Designing a Minibinder Against a Group-Specific Protein from Bacillota

A protein surface that mixes charged and nonpolar side chains poses a double problem: a binder must cover the greasy groups without stranding the charged ones away from water or a partner. The site considered here, on a group-specific protein from Bacillota, was of this kind, with lysines, a glutamate and hydrophobic residues set mostly on strands.

Target sequence: MFYIQSLILRPNKKINDLSILKNNIDDYFVPLSNIEGLKNIKPQLDSYYLSGAIILKYGEKVLLDVTMWDLVDQLWAYFLNLIEEANETGESETYFPDQPLLLKMKSISNDMLLFQIGQQQKVLLPKLDFFESLLKNARSFFETMNFVLEENCDYEYELNKIDELQTKIKCM

Starting sequence of the 68-residue binder: MSKFLSVDAFLEAMLKAYEEKKGESAEKLLDLIERFADERPDISKDGSKESQERLERFQEEFLAILAQ

A model of the two together, with the target as the first chain:
């Protein structure tokens, strides 16, 4: 069971202490579901340096949290590339856009994927469910940000890629 | 019949055991699964004695983890 949430960093917030973020999420971030909140901060957002976070959980395991904040639109785009390469060749890897944190996917079987975050955290995941959950939430992210940011952004390429990938991962 | 599993049956056995284990045993199984997946192309490449001995060593390690 996957839980995925996208968050946008509030403008003019500096994160000086990662240890307090998990208990103060609303002080630093606006969740993607809060459309009015996103529109309120829009005039201060830099669409070229869009900071945010992805929360990713599988069952009780937290795979990504707010301490791994980064350029969140680029991070979602990187996940699309990871899915495509893992689906085509059986493995893929990249780093977060603005930090040396590894993301790696390796097919273990037709049904199972090894997902690695950084050097230490590895988890076996149901491959198709994971890819579908990531693509669904990536679509929600890019559609919402297109709506909120209007002329300041254009995620049509990413949305077309998601359509393409949703078809490709079901082949076989 | 062989005392050891085929490559495919072995992978399936490890994945099933991983679903049932927790804690240190699960961590050891995950490490073994990843190492086997990395070596699988070489192990499956030919029917050599060396390849079979590598497969058997992986299976002996698997059984040792299960015994704990």

Every structure and every effect on binding came from a prediction model's assessment of the interface, and none was measured. Each mutant was compared with the template, meaning the best design up to that point. The starting design, for which the model found no reliable binding pose, was the first template.

1. Changing Arg40 to Phe, in the binder's second helix, made the design rank worse. A flexible cation became an aromatic ring, but neither version docked convincingly, so no contact could account for the loss.

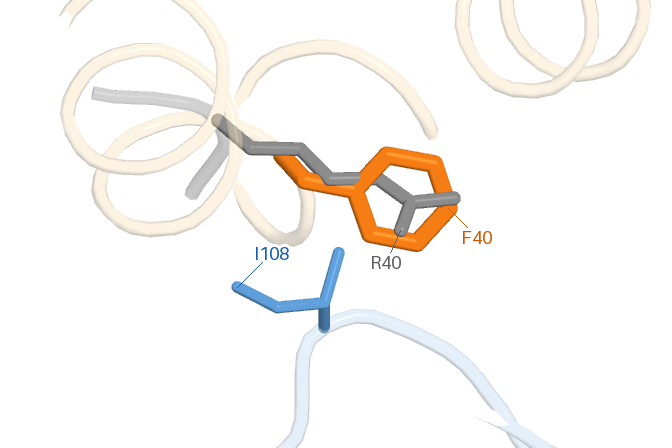
Arg40 to Phe near target Ile108, with the old side chain in gray, the new one in orange and target residues in blue. Only one of the repeated predictions is pictured each time, with dashes for its possible hydrogen bonds; some don't hold up in repeat predictions, and the text doesn't count them.

2. Leu30 to Phe, also in helix 2, weakened the modelled interaction. The side chain stayed hydrophobic while becoming larger and more rigid. The binder's placement remained uncertain, leaving the cause open.

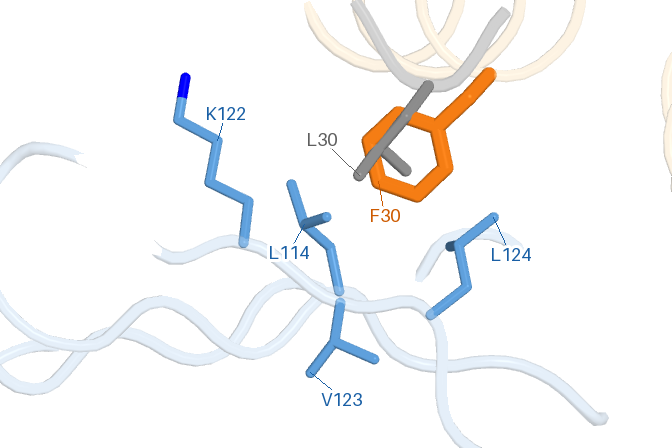
Leu30 to Phe with target Leu114, Lys122, Val123 and Leu124.

3. The double mutant Glu34 to Phe and Asp38 to Ala ranked worse. It removed two negative charges one turn apart on helix 2. Without a dependable pose, neither mutation could be tied to a particular contact.

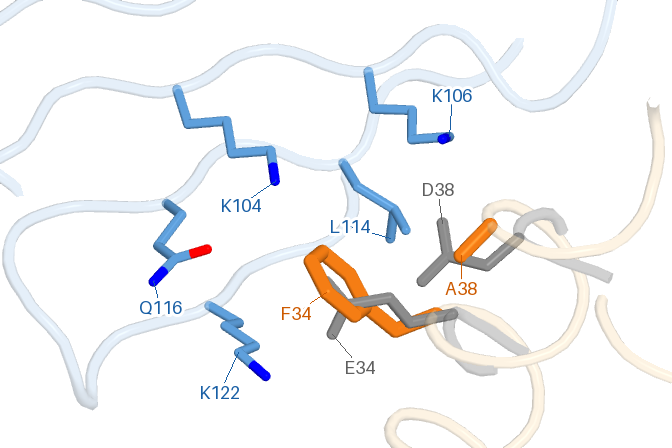
Glu34 to Phe and Asp38 to Ala with target Lys104, Lys106, Leu114 and Lys122.

4. Tyr18 to Trp, in helix 1, left the ranking about the same. One aromatic hydrogen-bond donor replaced another, and the larger ring did not settle the binder on the target.

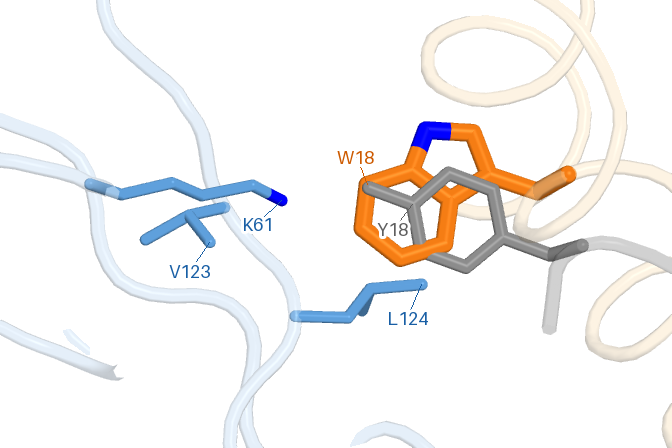
Tyr18 to Trp with target Lys61, Val123 and Leu124.

5. Glu34 to Phe on its own gave a weaker predicted binder, again with no trustworthy pose. This mutation was therefore unfavorable even with Asp38 retained.

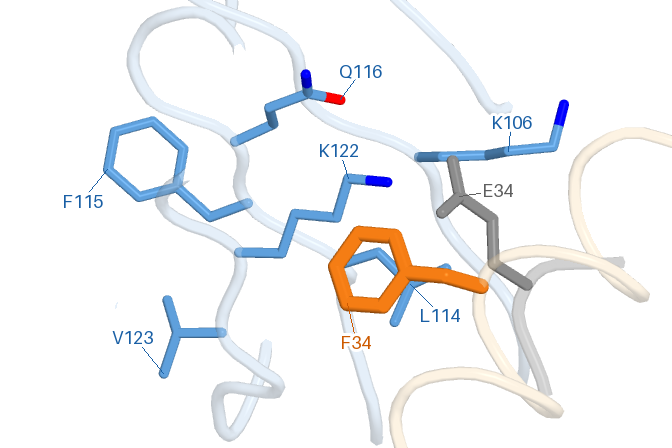
Glu34 to Phe with target Lys106, Leu114, Gln116 and Lys122.

6. With Tyr18 to Met, the modelled interaction was essentially unchanged. The methionine could be placed against target Leu124, a reasonable nonpolar pairing, but this brought no clear advantage and the starting design remained the template.

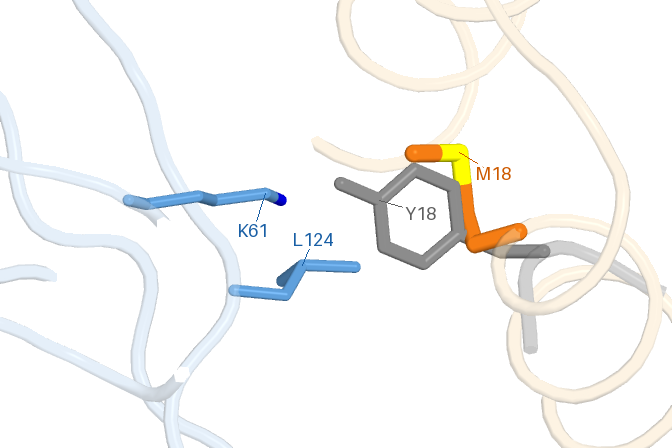
Tyr18 to Met with target Lys61 and Leu124.

7. Leu15 to Ile, in helix 1, ranked far better and became the template. The previously unplaced binder now docked with Ile15 against target Met112 and Leu124. Leucine and isoleucine are isomers, so the gain presumably came from shape: branching nearer the backbone may have fitted this hydrophobic patch better. Later mutants could now be read against a defined interface.

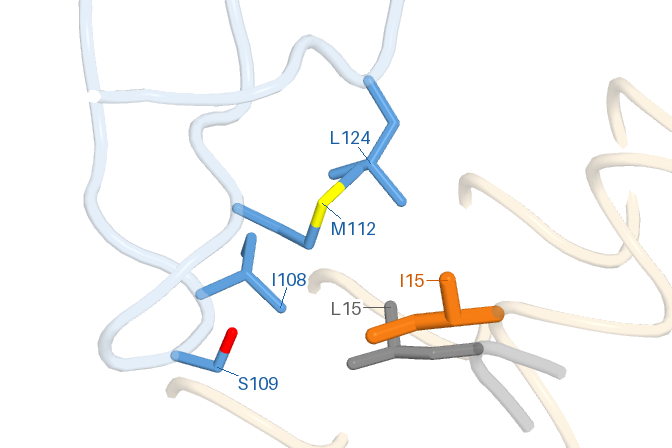
Leu15 to Ile with target Ile108, Ser109, Met112 and Leu124.

8. Combining Ala37 to Leu with Asp38 to Tyr made the modelled interaction far weaker. In the template, Ala37 grazed target Ile108 and Asp38 formed a salt bridge with target Lys106. The mutant no longer docked reliably. Crowding at 37 and loss of charge at 38 were both plausible causes, and the pair could not distinguish them.

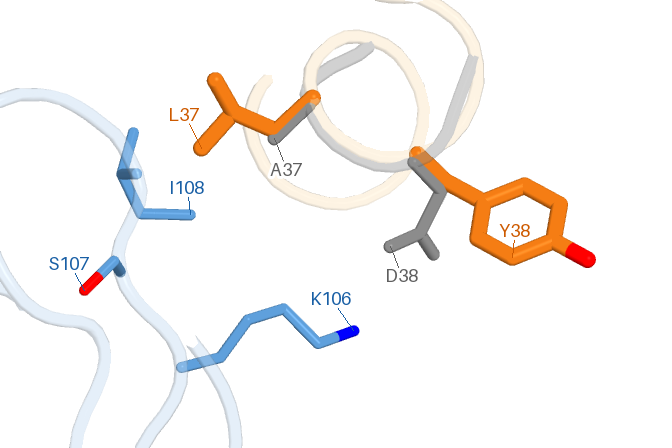
Ala37 to Leu and Asp38 to Tyr, laid onto the template's pose, with target Lys106, Ser107 and Ile108.

9. The Leu30 to Met mutant ranked far worse. Leu30 had nestled against target Leu114, Lys122, Val123 and Leu124, whereas methionine left the binder without a credible pose. Hydrophobicity alone was evidently insufficient, and a longer, unbranched chain may have fitted the space poorly.

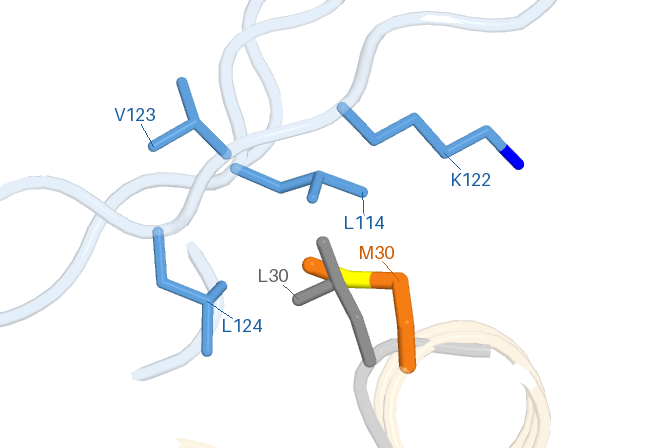
Leu30 to Met with target Leu114, Lys122, Val123 and Leu124.

10. Shortening Glu34 to Asp gave a design expected to be a weaker binder. Aspartate kept the salt bridges to target Lys106 and Lys122 and the packing against Leu114. Elsewhere, however, binder Tyr18 lost its hydrogen bond to the backbone of target Leu124. The shorter acid may have shifted the binder to reach its partners, at a cost on the other helix.

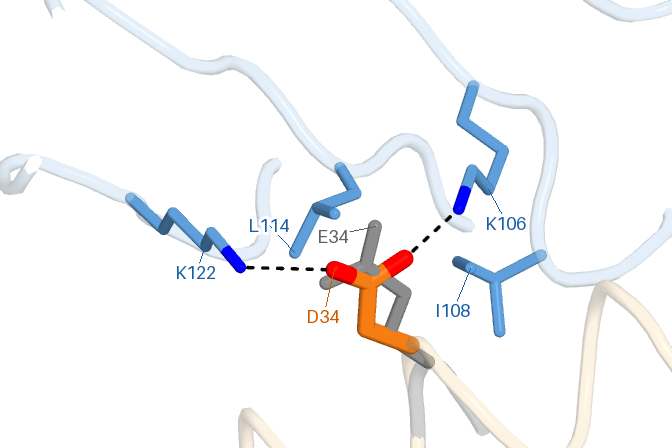
Glu34 to Asp with target Lys106, Ile108, Leu114 and Lys122.

11. Leu11 to Val, in helix 1, ranked worse. Leucine had packed against target Ile108, while valine only brushed Ile108 and Ser109. Binder Ala37 gained contact with target Lys106, and binder Arg40 a hydrogen bond to the Ile108 backbone. In exchange, Tyr18 lost its hydrogen bonds to target Lys61 and the Leu124 backbone, and Leu30 left target Val123. This pattern suggested that the binder had tilted toward the Ile108 loop, giving up more than it gained.

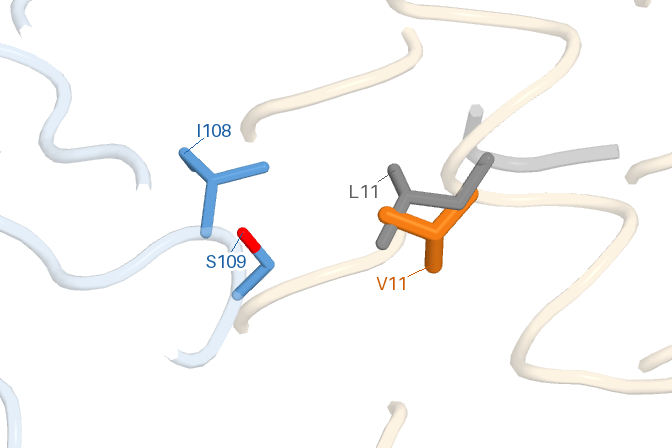
Leu11 to Val with target Ile108 and Ser109.

12. Leu30 to Val strengthened the modelled interaction and was carried forward alongside Ile15. Valine still touched target Lys122 and Leu124, but no longer Leu114 or Val123, so the shorter contact list did not explain the gain. Since Phe and Met had both fared badly here, a compact side chain may have let the helix sit more comfortably against the strands.

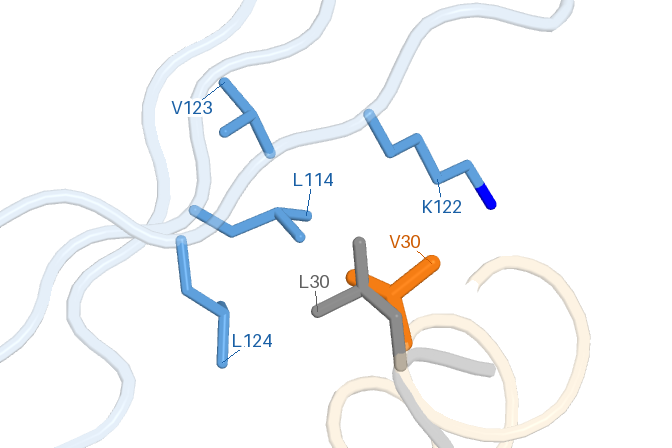
Leu30 to Val with target Leu114, Lys122, Val123 and Leu124.

13. Asp38 to Ala produced a weaker predicted binder. The salt bridge to target Lys106 dwindled to a glancing contact, and binder Glu34 also stopped packing against that lysine. The carboxylate at 38 probably both complemented the charge of Lys106 and helped position it.

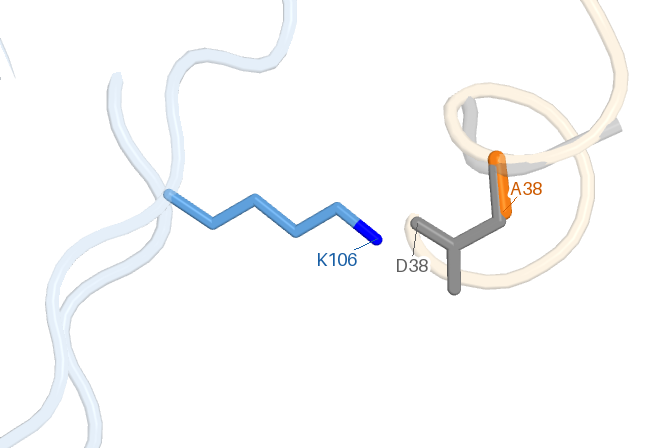
Asp38 to Ala with target Lys106.

14. Leu11 to Phe together with Asp38 to Trp ranked far worse. Phe11 packed against target Ile108 and Ser109, which Leu11 only skimmed in this template, and binder Glu34 gained packing on target Lys122. Trp38, however, lost the Lys106 salt bridge and found no lasting partner. That loss fitted the alanine result, although a penalty from Phe11 could not be excluded.

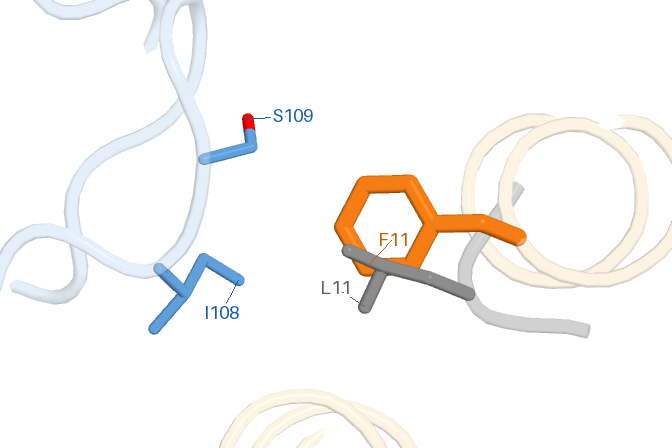
Leu11 to Phe with target Ile108 and Ser109.

15. On changing Glu34 to Lys, the modelled interaction became far weaker. Glu34 had formed salt bridges with target Lys104, Lys106 and Lys122 while packing against Lys106 and Leu114. The mutant had no reliable pose, most likely because a positive charge was repelled by this lysine cluster.

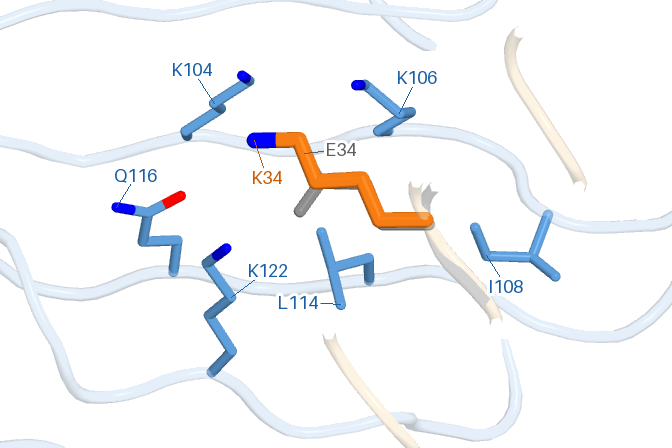
Glu34 to Lys, laid onto the template's pose, with target Lys104, Lys106, Leu114 and Lys122.

16. Glu34 to Val ranked worse. Valine kept the contact with target Leu114 but gave up all the salt bridges of the glutamate. A neutral residue cost less than a positive one, as would be expected if attraction was removed without adding repulsion.

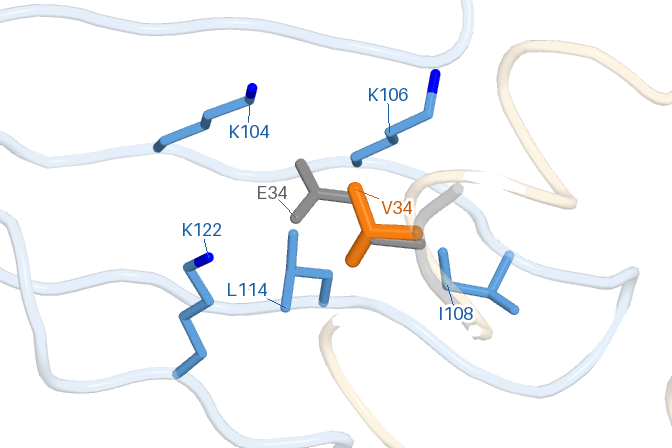
Glu34 to Val with target Lys104, Lys106, Leu114 and Lys122.

17. The charge reversal Arg40 to Glu weakened the predicted binding. Arg40 had only lightly touched target Ile108, and glutamate made no persistent contact. Binder Glu34 also lost its packing against target Lys106. These small changes did not clearly explain the result, but an extra acid was not automatically useful on a lysine-rich target.

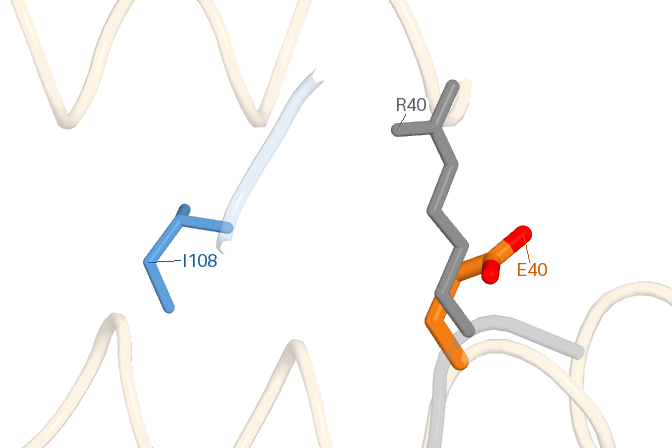
Arg40 to Glu with target Ile108.

18. Pairing Ala26 to Leu with Glu34 to Val gave a design that ranked far worse. Val34 again kept only the contact with target Leu114, and neither residue at 26, in helix 2, engaged the target steadily. Because Val34 alone had cost less on the same template, Leu26 appeared to add a penalty that the contacts did not explain.

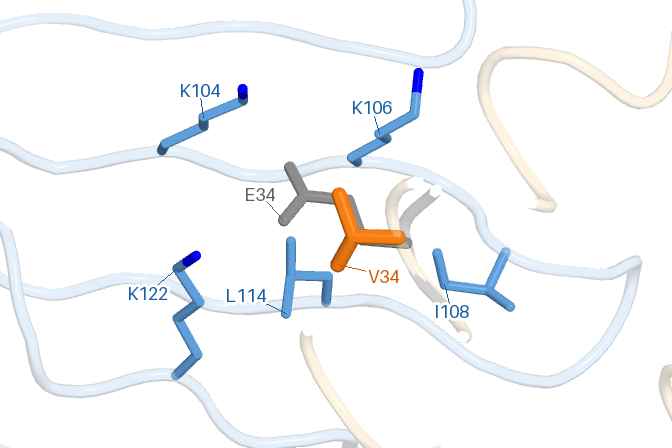
Glu34 to Val with target Lys104, Lys106, Leu114 and Lys122.

19. Glu19 to Phe with Glu34 to Asp was expected to be a stronger binder and became the template. In helix 1, Glu19 had scarcely reached target Met112, whereas Phe19 packed against Met112 and Leu124. Asp34 lost the bridge to target Lys104 and the packing on Lys106, but kept the bridges to Lys106 and Lys122 and the Leu114 contact. Binder Val30 gained contact with Leu114, while Asp38 came near the like-charged target Glu91. Asp34 had been unfavorable on an earlier template, which pointed toward the aromatic packing as the benefit, but Phe19 was never tested alone.

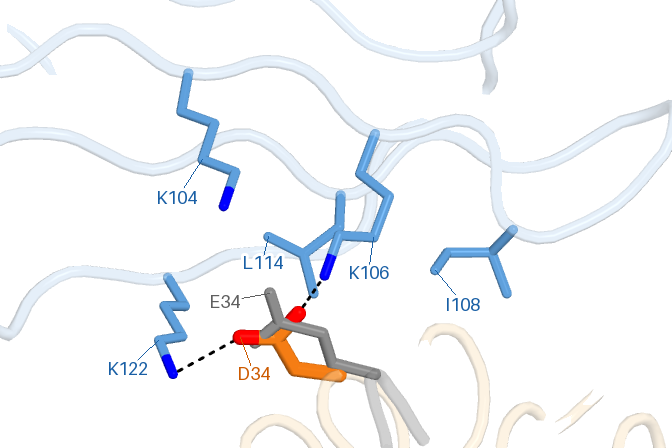
Glu34 to Asp with target Lys104, Lys106, Leu114 and Lys122.

This last mutant was the best design overall. It carried Leu15 to Ile, Glu19 to Phe, Leu30 to Val and Glu34 to Asp, ranked far better than the start and had a confidently predicted interface.

Final sequence: MSKFLSVDAFLEAMIKAYFEKKGESAEKLVDLIDRFADERPDISKDGSKESQERLERFQEEFLAILAQ

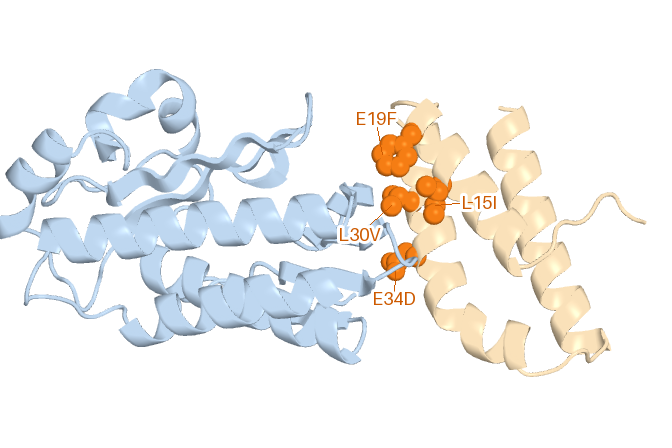
The final complex, with the target in pale blue, the binder in pale orange and side chains that differ from the start as orange spheres.

The predictions favored a closely fitted hydrophobic center. Binder Ile15 and Phe19 covered target Met112 and Leu124, compact Val30 met Leu114, Lys122 and Leu124, and Leu11 and Ile33 rested on Ile108, with Ile33 also reaching Leu124. Binder Tyr18 packed on Leu124 and hydrogen-bonded to its backbone and to target Lys61. Beside this center, the predictions favored acids facing the target's lysines: Asp31 paired with Lys122, Glu or Asp at 34 with Lys106 and Lys122, and Asp38 with Lys106 despite the nearby Glu91. Asp31 and Ile33 were never varied, so their roles rested on the modelled contacts alone.

The predictions disfavored a positive or nonpolar residue at binder position 34, loss of the acid at 38, a long or bulky side chain at 30, shortening Leu11 to Val, and replacing Arg40 with Phe or Glu. Overall, they favored nonpolar side chains of the right shape over the target's hydrophobic patch, with negative charge placed where it could reach a lysine.